Mutating a helical minibinder against a DUF1415 domain-containing protein

The binder covers a mostly helical surface of its target, a DUF1415 domain-containing protein from Pseudomonadota, where nonpolar side chains lie among charged ones and stretches of loop. All structures here are computer models, and the binding effects are predictions drawn from them, not measurements.

Target sequence: MKKNSEKTYSEAEVISFSRQWVETIVVGLNLCPFASPVVRKNTLRYAVSESENVEALEKAFLNELNLIQEADEKEIATTLLIMPRAVADLYDYLDLLAHFERLLAKTGLSGIFQLASFHPAYLFAGVDADDLSHWTNRSPFPMVHIIREGQMSRVLMHYENPEEIPERNIKLLRELGREGLVARFPPFAEFID

Starting binder sequence: MSDREQLHRQIMEWFDKLYAYFRWEFAKDPRRKPEDFFDYLREALRREGEQYADYVGRPNFDLSDEELREVAEEAVRDYMRRFD

Co-folded model of the target and the binder:
């Protein structure tokens, strides 16, 4: 359970902190080639579910899938589903994510959408817990990013050296360090301590 | 070189560029075991092969929808054979 889980944030504060993180870390450090155009065009949907209940989170996820599926890409290119009151434990989050992946398969959408993971306690498998590379996916709240498979493929096809993205991001975060991350997104200071 | 052979080669080269990306994406779940990677990779490449055949293959080669699908599936099988 993260240290700041005792704080309660309004929906507006959740969206504000999440938008700030996206703009200053994800886009600002160019960690995801998909993110910059959707932020610039204001086609990233921020959806908050304040439920603590897994069944309600499933309904929220399915609702967001319906919305993005029915929307024009110019209206909703991609969606962040933010869950500020649930799955504070990383492994509970990973179980929920696996369940969402099964729902994608069950509804026939796994070839149309893919999910990217973000969590305050995010850890890459086999990487030392203190390694700064984990911060590529550490977010202020647990989140699931719903991405259109075709759009992701096209972004990667036009990216000059997509094979270099992981190492470039890892190197950048290691060079920036904890102080550099906190300087860019001050709320991170509350996660580390 | 036939249209099928040229598309197959392009897809295999595309898979080479994606390998490191999917290796990294796989590692994001710390509960995943190393032995599960190749099943994960096969499914990821199946999707990416289909996307490549549709967005690059269809407009640039004289191949039917069935031939496009077959070439993409063949490319996945051929790529995964590297790890046998």
């Amino acid at each position: 359970m993260k240290k700041n889980s005792e704080k309660t944030y309004s929906e507006a504060e959740v969206i504000s902190f999440s938008r700030q993180w996206v703009e200053t870390i994800v886009v600002g450090l160019n960690l995801c080639p998909f993110a910059s155009p959707v932020v610039r065009k204001n086609t990233l949907r921020y959806a908050v579910s304040e439920s603590e209940n897994v069944e309600a989170l499933e309904k929220a996820f399915l609702n967001e899938l319906n919305l993005i599926q029915e929307a024009d890409e110019k209206e909703i290119a991609t969606t962040l589903l933010i869950m500020p009151r649930a799955v504070a434990d990383l492994y509970d989050y990973l179980d929920l994510l696996a369940h969402f992946e099964r729902l994608l398969a069950k509804t026939g959408l796994s070839g149309i959408f893919q999910l990217a993971s973000f969590h305050p306690a995010y850890l890459f498998a086999g990487v030392d817990a203190d390694d700064l590379s984990h911060w590529t996916n550490r977010s202020p709240f647990p989140m699931v990013h719903i991405i259109r498979e075709g759009q992701m493929s096209r972004v990667l096809m036009h990216y000059e050296n997509p094979e270099e993205i992981p190492e470039r991001n890892i190197k950048l975060l290691r060079e920036l360090g904890r102080e550099g991350l906190v300087a860019r997104f001050p709320p991170f200071a509350e996660f580390i301590d | 070189m036939s249209d099928r052979e040229q598309l197959h080669r392009q897809i295999m080269e595309w898979f080479d560029k994606l390998y490191a990306y999917f290796r990294w994406e796989f590692a994001k779940d710390p509960r995943r075991k190393p032995e599960d990677f190749f099943d994960y990779l096969r499914e990821a490449l199946r999707r990416e092969g289909e996307q490549y055949a549709d967005y690059v293959g269809r407009p640039n080669f004289d191949l039917s929808d069935e031939e496009l699908r077959e070439v993409a599936e063949e490319a996945v099988r051929d790529y995964m054979r590297r790890f046998d």

Each mutant is made from the running best and compared with it. The starting design holds that place first.

What happens with K28E+Y55W? Result: The mutant is expected to be a far weaker binder, and no reliable complex emerges. Binder Lys28, in helix 1, had hydrogen-bonded through the backbone to target Tyr122 and rested against Tyr122, Phe124 and Asn137. Binder Tyr55, in helix 2, had leaned on target Arg154. Either the charge reversal or the larger ring could be responsible.

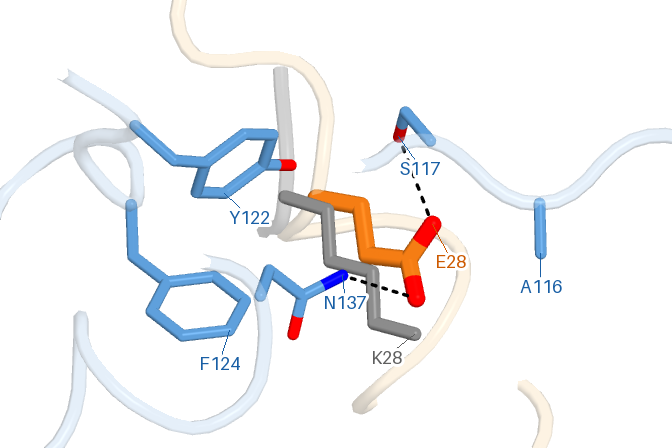
K28E near target Tyr122, Phe124 and Asn137, with the old side chain gray, the new one orange and target residues blue. Each close-up shows one of several predicted models, with close polar atoms joined by dashes; the text goes by what most predictions agree on, which may be fewer bonds.

How does E48Y fare? Result: It is predicted to be neutral and is not kept. Binder Glu48, in helix 2, hydrogen-bonds to target Ser153 but sits near the like-charged Glu149. Tyrosine removes that repulsion, lies against both residues and hydrogen-bonds to target Gln114. Meanwhile binder Trp14 loses contact with target Pro162, so gains and losses may cancel.

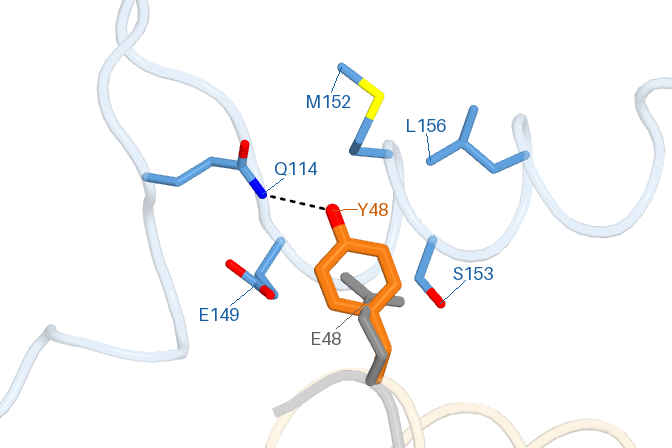
E48Y with target Gln114, Glu149 and Ser153.

What does K17L+E48P do? Result: The pair is predicted to impair binding severely, leaving no dependable model of the complex. Binder Lys17, in helix 1, only grazed target Glu160, Pro162 and Glu163, though its charge may suit that acidic loop. Proline cannot repeat the Glu48 hydrogen bond to target Ser153 and tends to break helices, making it a plausible but unproven cause.

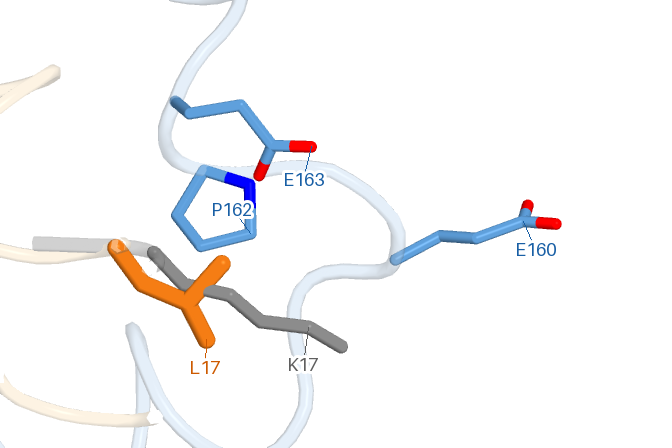
K17L, laid onto the earlier design's pose, near target Glu160, Pro162 and Glu163.

What about K28E alone? Result: It is expected to reduce affinity. Glutamate keeps the backbone hydrogen bond to target Tyr122 and touches Phe124, but no longer packs against Tyr122 or Asn137. Binder Trp24 also leaves target Ile170. The loss is milder than with K28E+Y55W, suggesting that Y55W added harm there.

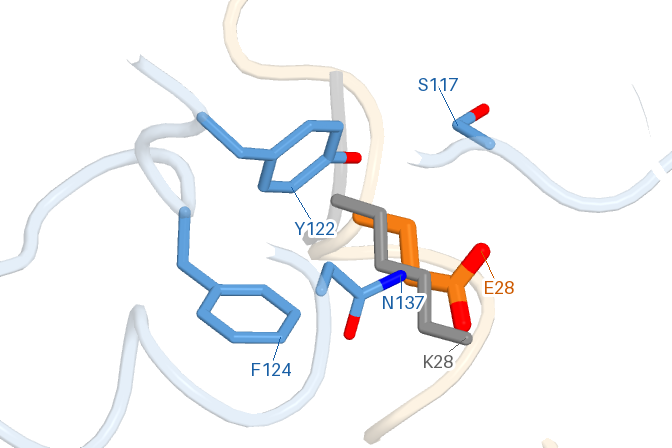
K28E with target Tyr122, Phe124 and Asn137.

What follows from L18D? Result: It is predicted to destabilize the complex greatly, with no credible binding arrangement. Binder Leu18, in helix 1, merely brushed target Leu156, so lost contact explains little. A charge may be costly in these nonpolar surroundings, or may disturb the binder's own fold.

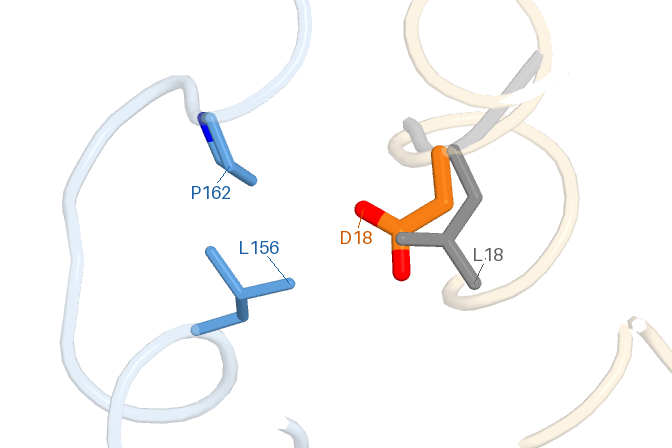
L18D near target Leu156 and Pro162.

And the opposite charge, L18K? Result: This too is predicted to be strongly deleterious, again without a reliable complex. Lysine is longer than aspartate and more at home in a helix, yet does no better. The site beside target Leu156 probably needs a nonpolar side chain.

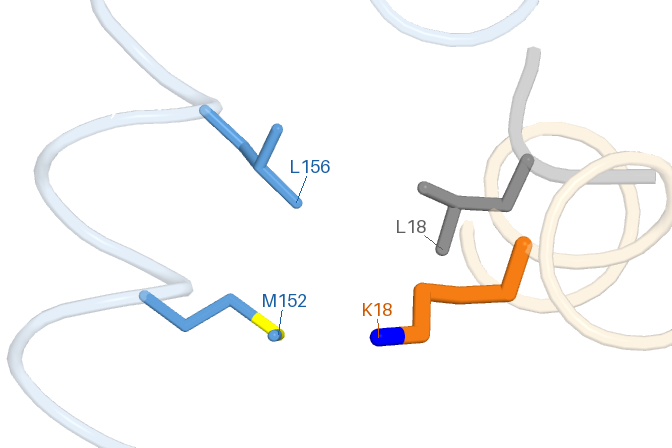
L18K near target Met152 and Leu156.

How does K28Q compare? Result: A weaker binder is expected. Glutamine retains the backbone bond to target Tyr122 and the Phe124 contact, and it hydrogen-bonds to Asn137. However, packing against Tyr122 and Asn137 disappears, and binder Trp24 loses target Phe124 and Ile170. A new hydrogen bond apparently cannot repay the looser fit.

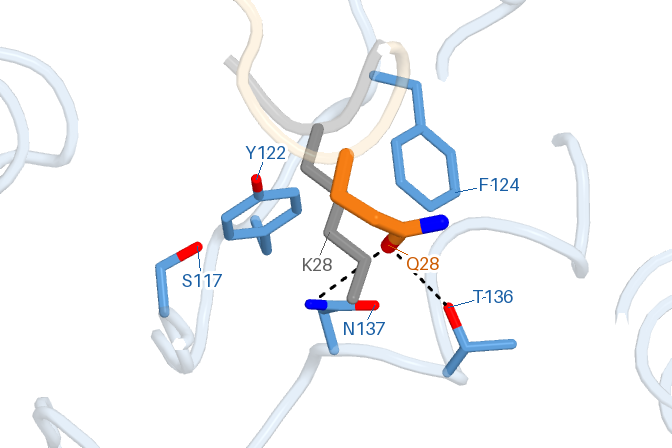
K28Q with target Tyr122, Phe124 and Asn137.

What comes of K28L+R47Q? Result: The pair is predicted to impair binding. Leu28 keeps just the backbone bond to target Tyr122 and the Phe124 contact. In helix 2, binder Arg47 had rested on target Gly111 and formed a salt bridge with Glu149, whereas glutamine hardly reaches them. Binder Trp24 loses target Ile170, and binder Ala27 loses its backbone bond to target Ala125. The position 28 pattern is familiar, but the two effects cannot be separated.

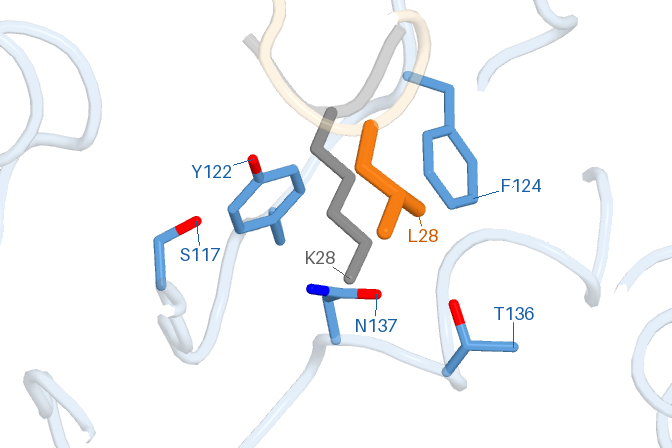
K28L with target Tyr122, Phe124 and Asn137.

What is the effect of K28N+P30K? Result: Affinity is expected to fall sharply, and the binder finds no convincing placement. Asparagine is much shorter than Lys28. Binder Pro30, in the loop after helix 1, had sat against target Leu94 and Ala125, and lysine puts a flexible, charged chain at that nonpolar spot. Either change could matter.

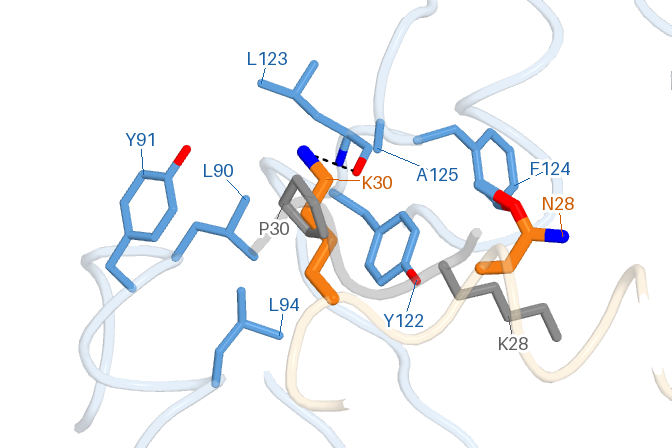
P30K and K28N near target Leu94, Tyr122, Phe124 and Ala125.

How does K17Y+R47K perform? Result: It is predicted to be highly deleterious, with no trustworthy complex. Tyrosine replaces a positive charge near target Glu160 and Glu163 with a bulky ring. Lys47 keeps the charge that paired with target Glu149 but has less reach than arginine. The former contacts do not readily explain so large a loss.

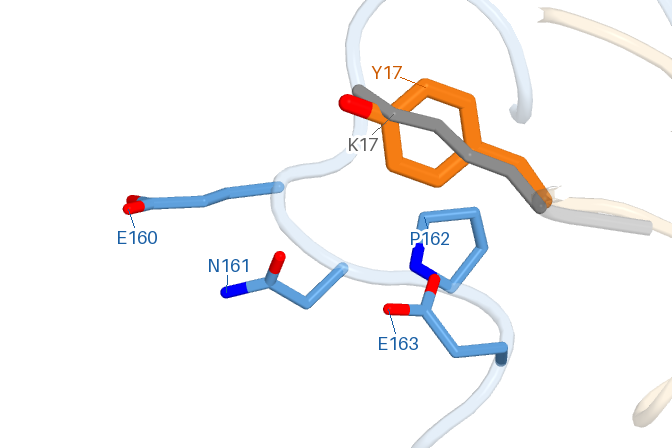
K17Y near target Glu160, Pro162 and Glu163.

What does R47I do? Result: It is expected to enhance affinity and becomes the running best. Isoleucine gives up the salt bridge but still packs against target Gly111 and Glu149, while binder Lys28 gains a hydrogen bond to target Asn137. The salt bridge thus seems dispensable, perhaps because exposed ion pairs compete with water.

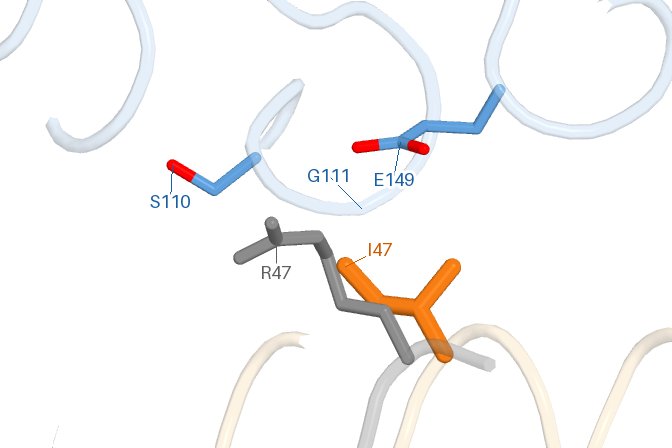
R47I with target Ser110, Gly111 and Glu149.

What happens with Y21L+I47R? Result: The pair is predicted to improve binding and is carried forward. Binder Tyr21, in helix 1, had packed only on target Leu156, while leucine also reaches Pro162 and Pro166. Arg47 regains its salt bridge with target Glu149. Since this restores the original residue, the mutant differs from the start only by Y21L, which accounts for the gain over that design. Compact leucine probably fits this nonpolar patch better than a ring does.

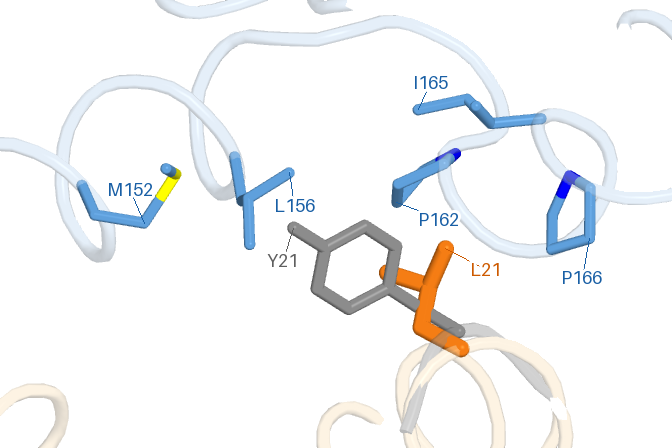
Y21L with target Leu156, Pro162 and Pro166.

How does R31K+E48R fare? Result: A much weaker binder is expected, and the pair is dropped. In the running best, loop residue Arg31 lies on target Leu94 and Leu97 and pairs with Glu101. Lysine instead contacts target Tyr91 and Leu94 and pairs with Asp95. Binder Arg48 turns the repulsion with target Glu149 into a salt bridge and still hydrogen-bonds to Ser153, and binder Arg47 and Tyr55 add contacts. These apparent gains leave the outcome unexplained, though the shift at position 31 may be costly.

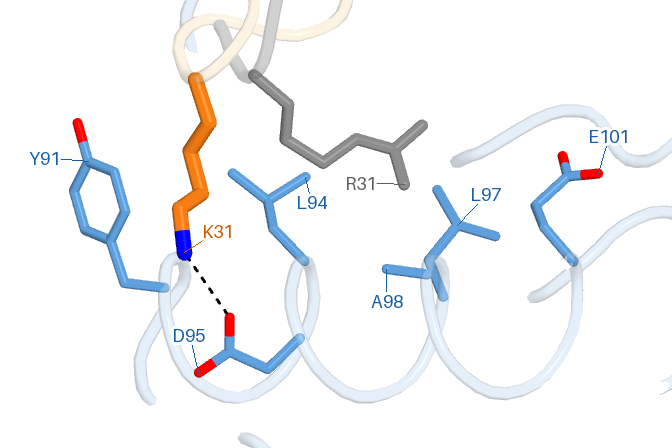
R31K with target Tyr91, Leu94, Asp95, Leu97 and Glu101.

What comes of W14F+A44K? Result: The mutant is predicted to stabilize the complex and takes over as the running best. In helix 1, Phe14 covers target Leu156 and Met157 as tryptophan did. In helix 2, Ala44 had no lasting contact, and lysine just skims target Gln114 and Glu149. Binder Leu18 now packs on target Leu156, and binder Arg47 on target Gly111. The smaller ring may allow closer seating, or the added charge may complement Glu149, but neither mutation is tested alone.

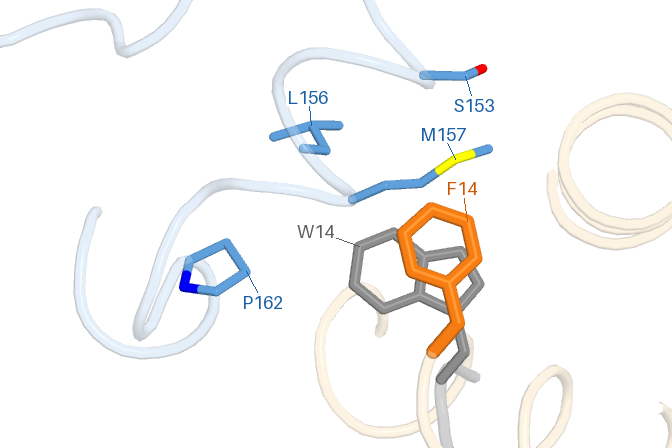
W14F with target Leu156, Met157 and Pro162.

What is the effect of L21R? Result: It is predicted to destabilize the complex severely, and no reliable model forms. Binder Leu21 had nestled among target Leu156, Pro162, Ile165 and Pro166. Arginine likely forces a long, charged group into a patch that offers it no partner.

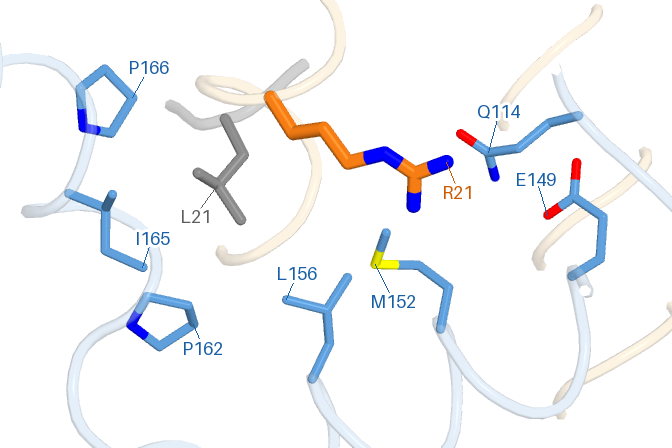
L21R near target Leu156, Pro162, Ile165 and Pro166.

What does W24V do? Result: It is expected to reduce affinity and is not kept. Binder Trp24, in helix 1, spans target Thr136, Pro166 and Ile170, while valine touches only Phe124 and Pro166. Binder Lys28 loses its hydrogen bond to target Asn137, and binder Arg47 moves from target Gly111 to Ser110. New contacts from the binder's loop to target Tyr91 apparently cannot make up for the missing ring.

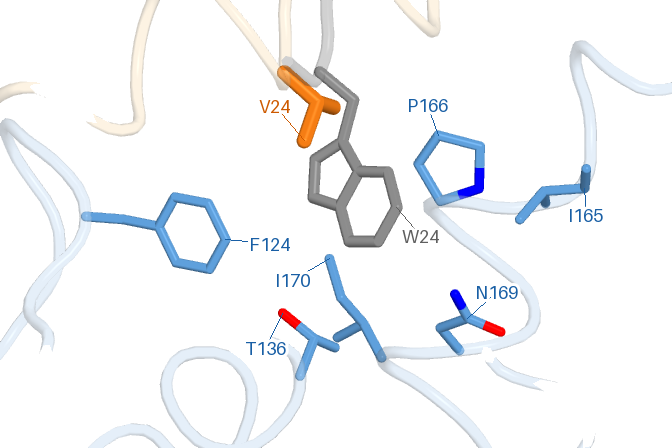
W24V with target Phe124, Thr136, Pro166 and Ile170.

The best design overall carries W14F+Y21L+A44K. It is expected to be a far stronger binder than the start, and its interface is modelled with confidence.

Final binder sequence: MSDREQLHRQIMEFFDKLYALFRWEFAKDPRRKPEDFFDYLREKLRREGEQYADYVGRPNFDLSDEELREVAEEAVRDYMRRFD

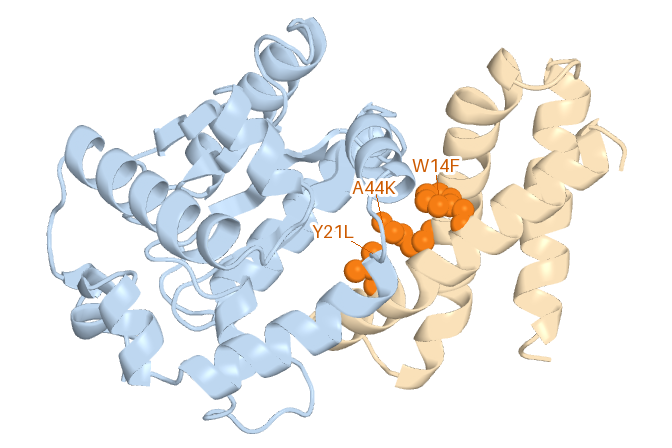
The final complex, with the target pale blue, the binder pale orange and side chains that differ from the start as orange spheres.

For this target, the predictions favor a nonpolar face on binder helix 1. Phe14, Leu18 and Leu21 gather around target Leu156, with Leu21 extending to Pro162, Ile165 and Pro166, and the large ring of Trp24 reaches Ile170. They also favor Lys28 against target Phe124 and Asn137, since every replacement there comes with weaker predicted binding.

Binder Lys17, Pro30 and Arg31 seem worth retaining, although they were changed only in pairs. On helix 2, binder Tyr52 and Tyr55 cover target Met157, while the positions facing target Glu149 are more tolerant: 47 accepts arginine or isoleucine, and 48 glutamate or tyrosine. The predictions argue against charge at binder positions 18 and 21, a small side chain at 24 and, less certainly, proline within helix 2.